Side-chain changes in a minibinder against a plant ADF-H domain

The surface covered by the binder was mostly one helical stretch of the target, with a mix of nonpolar and charged side chains, bordered by loops and part of a strand. The target was an ADF-H domain-containing protein from vascular plants (Tracheophyta), and the binder was a helical miniprotein of 67 residues. All structures and binding changes described here came from computation on predicted interfaces, and none was measured.

Target sequence: MSNSASGMAVCDECKHKFQDLKAKRSFRFIVFKINEKVQQVVVDKVGQPGESYDDFTACLPADECRYAVFDFDFVTDENCQKSKIFFISWAPDTSRVRSKMLYASSKDRFKRELEGIQVELQATDPSEMSMDIVKARAL

Starting binder sequence: QLLEIVGDYFYEEFQKLWDKPDEVLERFYNKVMKFLEEIKEKIKNKGSPEELAKAFKEMAEFVEELQ

The predicted pose of the binder on its target:
Amino acid sequence: MSNSASGMAVCDECKHKFQDLKAKRSFRFIVFKINEKVQQVVVDKVGQPGESYDDFTACLPADECRYAVFDFDFVTDENCQKSKIFFISWAPDTSRVRSKMLYASSKDRFKRELEGIQVELQATDPSEMSMDIVKARAL
Amino acid sequence: QLLEIVGDYFYEEFQKLWDKPDEVLERFYNKVMKFLEEIKEKIKNKGSPEELAKAFKEMAEFVEELQ
């Protein structure tokens, strides 16, 4: 049986903010980071409900890794309003390799704490998470 | 699930390689990402257990070479 302690621990605030996003739609997005000094995944930033996808992508550093969730609202071809919760693993090519490995190896443990993720994206630059890609994955 | 098993394997191997030079870690990272994509494709296309076993064997040989 695998040890659930594999990977970085998850700060309780991450779970609380995610629950608020999911249950109350209190945030459009949450950006998380690994804080190596405390060896935990912690909240980096939150996005208010009125913030756009562009506001979200602007929160992702060009040379540092992050995890994020985004509450994506869209309209289907039948004009039905829907939403899906995306999990984004941001690992730019210019980030340090140890950071990329740390985020990659901790991802599964972190995701297990976030019940209700509907779509997962891996991105190394903004073109891999363009609105066209997001809409195609939302179905 | 197979992907959970793969994740645990890479976490363990990552720990063993932590002190290696960045160039070694970059090669490991790139190979892991390619391997994960290959495994996802073989699962999607209903690949045989033999194809999966071959992919795992090749990855293990790569990791052993790095150590």

Each mutant was made from, and compared with, the working design, meaning the best binder up to that point. Substitutions were always in the binder. The starting design had no reliably modelled position on the target.

Applied to the starting design, D22Y/F28N was predicted to disfavor binding. Both substitutions lay in helix 2, where one exchanged an acid for an aromatic ring and the other a ring for a small amide. Neither design could be placed with confidence, so contacts could not explain the result.

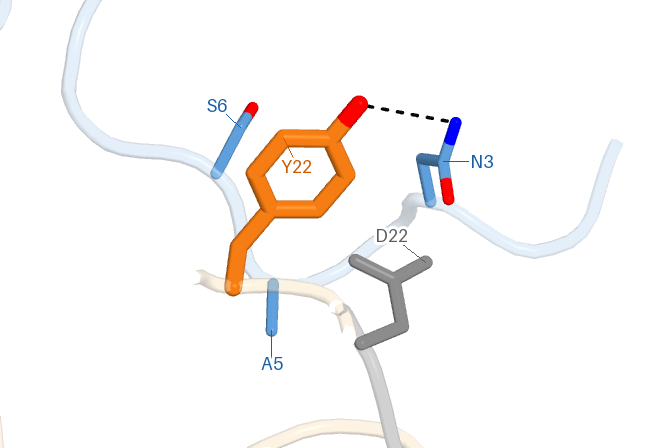
D22Y near target N3, A5 and S6, with the old binder laid onto the new pose, the old side chain gray, the new one orange and target residues blue. The close-ups each come from a single predicted structure, whose polar contacts are dashed; a bond that most other predictions lack is treated as absent in the text.

The L25A substitution reduced predicted affinity for the target. It trimmed a nonpolar side chain in helix 2 to a methyl group. The binder's placement remained uncertain, leaving no contacts to interpret, and the starting design was kept.

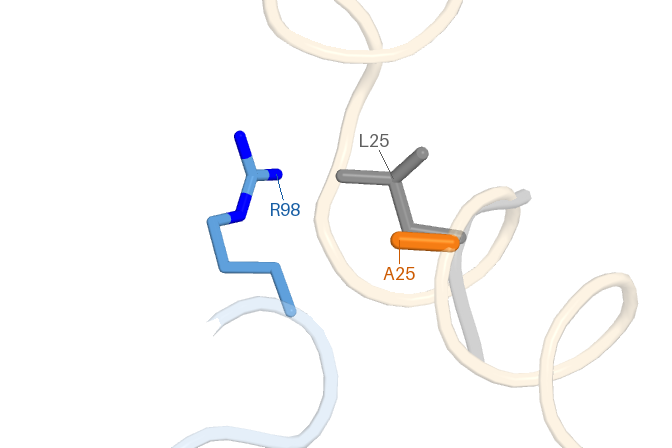
L25A near target R98, with the old binder laid onto the new pose.

With F14G, the modelled interaction was strongly favored. The binder now took up a definite position, with G14 in helix 1 just grazing target M101. Glycine usually costs a helix some stability, but it has no side chain, so removing the ring may have let this helix lie close against the target. This mutant became the working design.

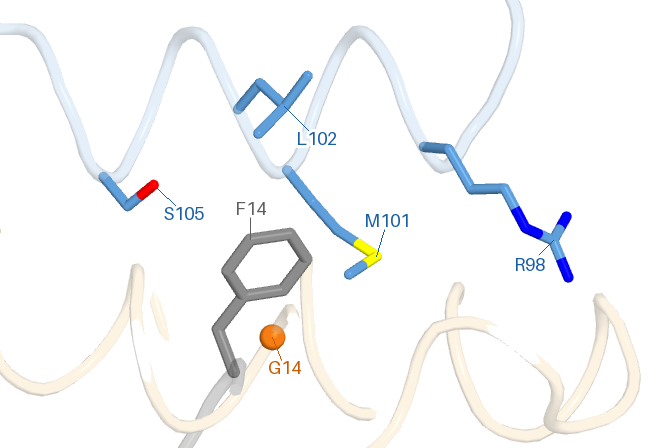
F14G with target R98, M101, L102 and S105.

For E12R, the prediction was weaker binding than the working design. The glutamate in helix 1 had brushed target S6, and the arginine brushed neighboring A5 instead. Such marginal contacts did not explain why reversing the charge hurt, and E12 stayed.

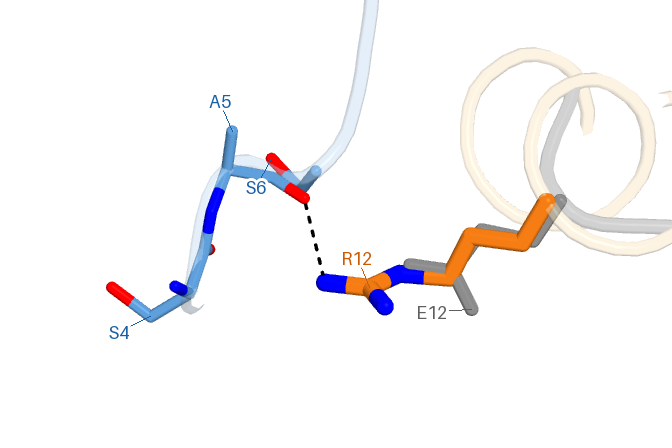
E12R with target S4, A5 and S6.

F28Y/L36R, in helix 2, was computed to be unfavorable for binding. Either ring at position 28 rested on target M101. L36 had only skimmed target A104, whereas R36 formed a salt bridge with target D108 and approached the positive charge of target K107. That repulsion or the added tyrosine hydroxyl might have been costly, but their effects could not be separated, and the pair was dropped.

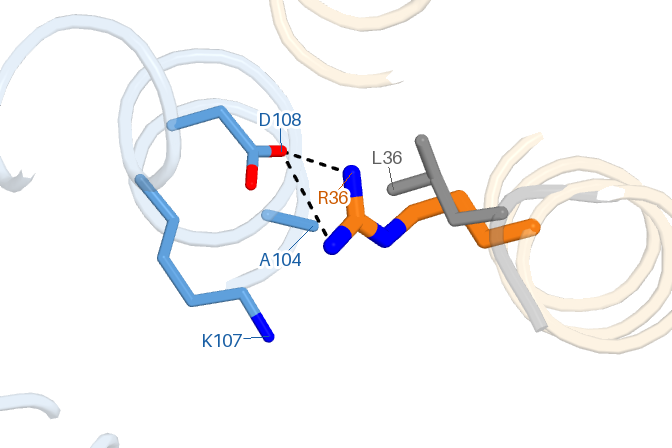
L36R with target A104, K107 and D108.

Applied to the working design, V32M favored binding in the model. The short valine in helix 2 had scarcely reached target A104, while methionine lay against M101, A104 and S105. Its longer, flexible side chain probably filled space along the target helix, outweighing the loss of binder Y29's contact with A104. V32M was carried forward.

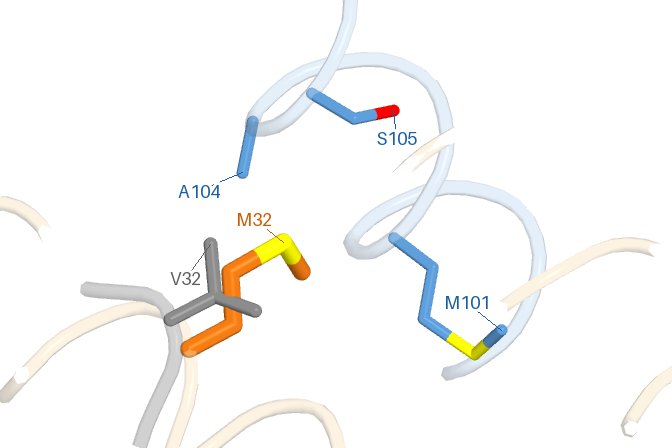
V32M with target M101, A104 and S105.

The E26G substitution sharply reduced expected affinity. E26 in helix 2 had done two jobs, packing against target V97 and pairing its charge with target K100. Glycine kept only a faint touch on V97 and may also have loosened the helix. Although binder F10 gained packing, the salt bridge from binder D8 to target R109 and the hydrogen bond from binder Y11 to target Q39 disappeared.

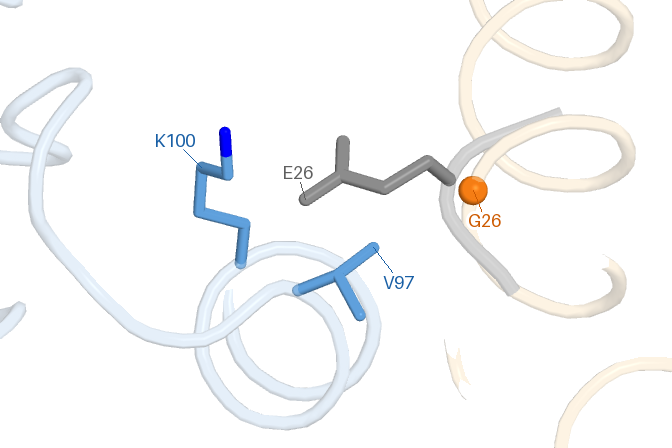
E26G with target V97 and K100.

With Y11S, the predicted interaction was strongly disfavored. The tyrosine in helix 1 had nestled against target G7, Q39 and L102 and hydrogen-bonded to Q39. Serine made only glancing contact with target A5 and S105, the binder shifted, and binder E4 lost its salt bridge to target R112. A hydroxyl without the ring's bulk and reach was apparently not enough.

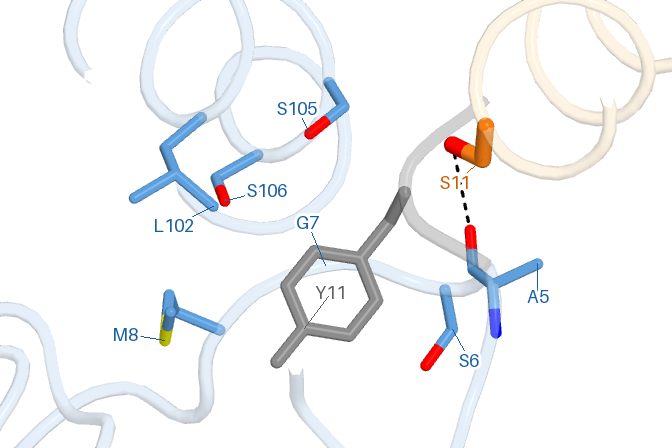
Y11S with target residues including A5, G7, L102 and S105.

For E4A, computed binding was about unchanged. E4 in helix 1 had lain against target D108 and R112, forming a salt bridge with the latter. Alanine lost the bridge but packed against target D108 and R109, while binder Y29 regained target A104. Exposed salt bridges often contribute little because water competes for the charges, so the new packing may have compensated. The working design kept E4.

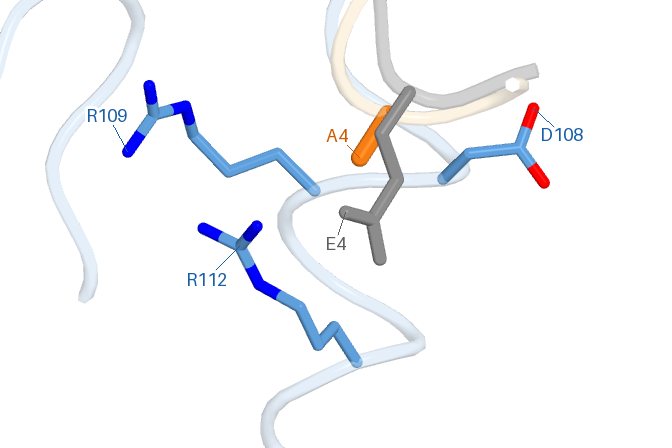
E4A with target D108, R109 and R112.

L3M/L36R was favorable for predicted binding and joined the working design. M3 in helix 1 leaned on target D108, as leucine had. R36 again replaced a slight touch on target A104 with a salt bridge to D108, this time near both K107 and K111. Binder F10 also took over from binder M32 in covering target M101, A104 and S105. L36R had now appeared in a losing pair and a winning pair, on different backgrounds and never alone, so neither substitution could take the credit.

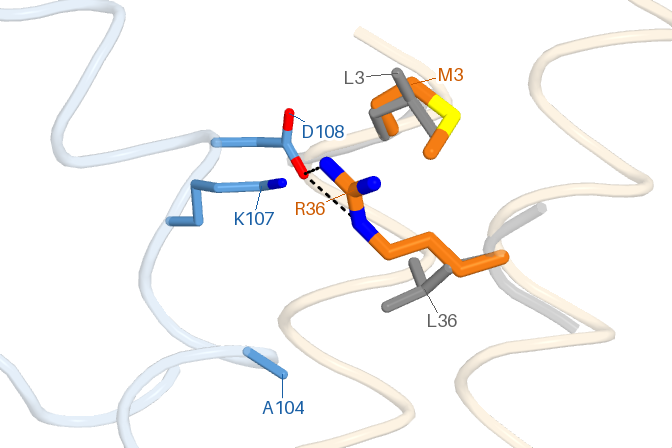
L3M/L36R with target A104, K107 and D108.

Applied to the working design, K20G strongly disfavored modelled binding. This loop residue hydrogen-bonded to target R98 through its backbone, and glycine preserved that bond, so the direct contact did not explain the loss. Farther away, binder F10 came off target M101, A104 and S105. A more flexible loop may have held the flanking helices less precisely.

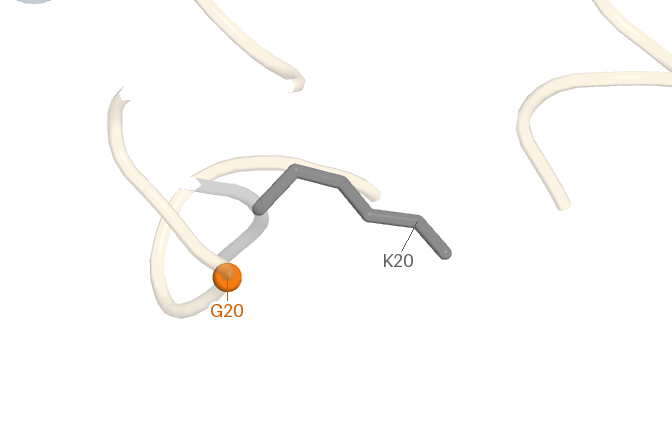
K20G, with no target residue close enough to be drawn.

The Y11D substitution greatly reduced predicted affinity. Tyrosine had contacted target S6, G7 and L102 and hydrogen-bonded to Q39, but aspartate retained only S6. The binder shifted, and its E4 again lost the bridge to target R112. Two short polar replacements had now fared alike, suggesting that the large ring helped anchor helix 1.

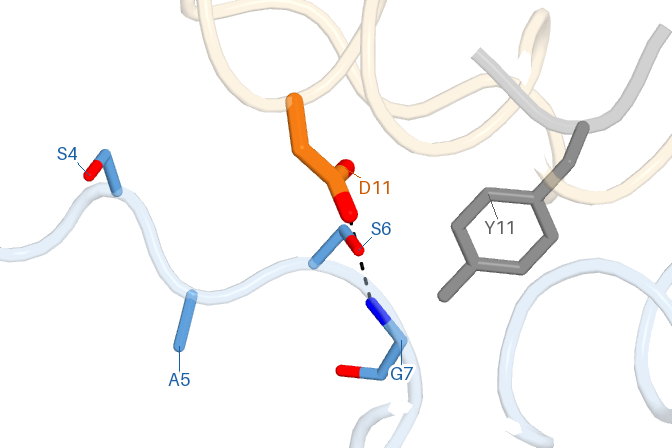
Y11D near target S4, A5, S6 and G7, with the old binder laid onto the new pose.

With F10L/W18V, the computed interaction was heavily disfavored. Both substitutions removed aromatic rings from helix 1. F10 had covered target M101, A104 and S105, whereas leucine merely grazed S105 and D108. Valine at position 18 still met target R98 and M101, but lacked tryptophan's contact with L102 and its backbone hydrogen bond to R98. Lost nonpolar coverage was a plausible cause, though each substitution's share was unknown.

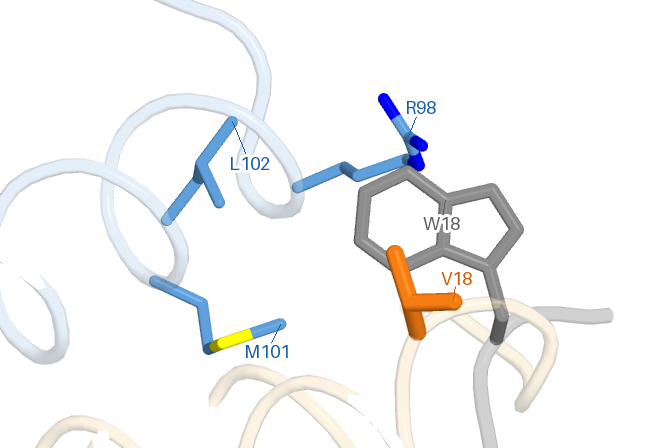
W18V with target R98, M101 and L102.

For G14F, which restored the original residue, the prediction was much weaker binding. Where glycine had hardly met target M101, phenylalanine pressed against R98, M101 and L102. Viewed locally this looked like a gain, but binder F10 lost target M101 and A104, and binder E4 lost its packing against target R109. The ring probably acted as a wedge, disturbing the rest of helix 1.

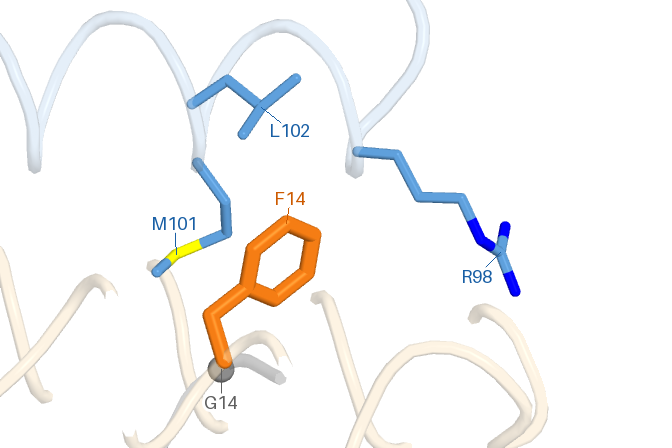
G14F with target R98, M101 and L102.

D19E was unfavorable for binding in the model. It lengthened an acidic loop residue by one methylene, and both versions made only light contact with target R98. Binder Y11 lost its hydrogen bond to target Q39, which may have mattered, but the contacts at position 19 offered no explanation.

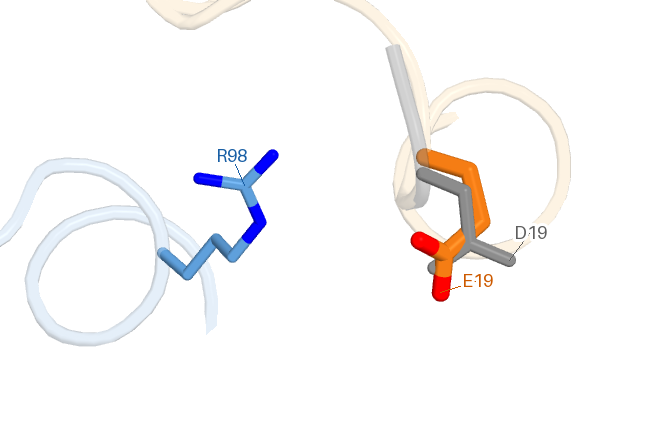
D19E with target R98.

Applied to the working design, K42M/L52I was predicted to be roughly neutral. Neither position 42 in helix 2 nor position 52 in helix 3 made lasting contact with the target before or after, which fitted the outcome. The pair was not kept.

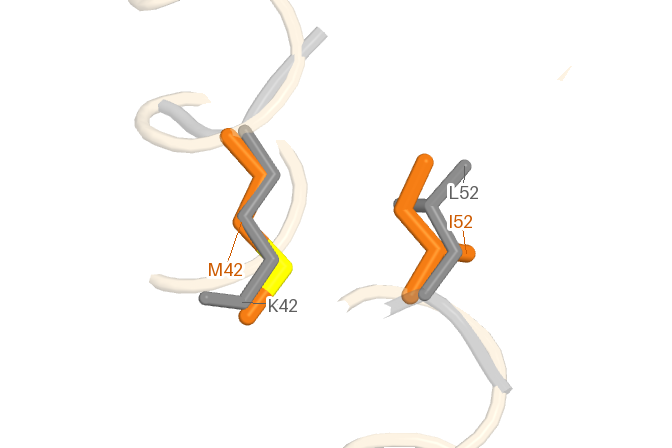
K42M/L52I, with no target residue near enough to be drawn.

The G14A substitution greatly reduced computed affinity. Alanine turned glycine's slight touch on target M101 into firm packing, but binder F10 lost M101, and binder E4 no longer packed against target D108 and R109. As with phenylalanine, a local gain came with losses along helix 1, suggesting that even a methyl group was too large here.

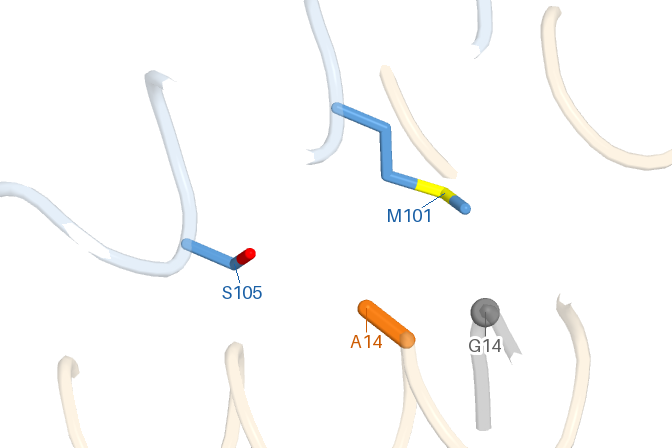
G14A with target M101 and S105.

The best design overall carried L3M/F14G/V32M/L36R. It had a confidently modelled interface and was predicted to bind far better than the start.

Final binder sequence: QLMEIVGDYFYEEGQKLWDKPDEVLERFYNKMMKFREEIKEKIKNKGSPEELAKAFKEMAEFVEELQ

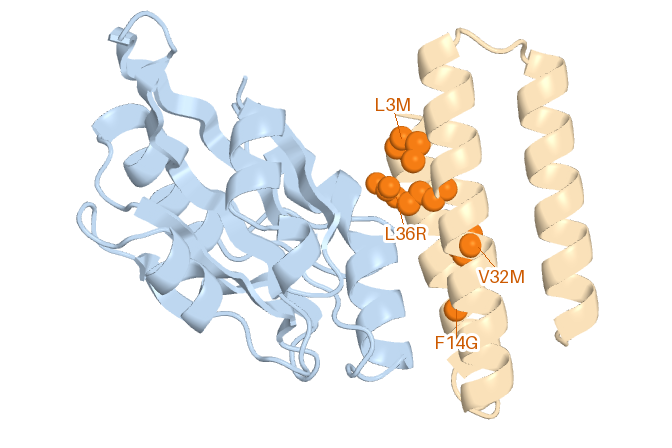
The whole final complex, with the target pale blue, the binder pale orange and side chains that differ from the start as orange spheres.

The predictions favored a binder that surrounded target M101 with large nonpolar side chains while leaving room for a close approach. Binder F10, W18, L25, F28 and Y29 supplied that packing, and glycine at position 14 appeared to supply the room. Tyrosine was preferred at binder position 11, where it reached target S6, G7, Q39 and L102. Methionine at position 32 helped when introduced, although its contacts did not persist in the final complex.

Around this center, the favored design paired binder acids with target bases: E26 with K100, D22 with R98, D8 with R109, and E4 with R109 and R112. Replacing E26 with glycine was costly, whereas E4 tolerated alanine. Binder M3 and R36 both met target D108 and were supported only as a pair. The predictions argued most strongly against adding a side chain at position 14, putting short polar residues at 11, shrinking the rings at 10 and 18 together, and placing glycine at 20 or 26.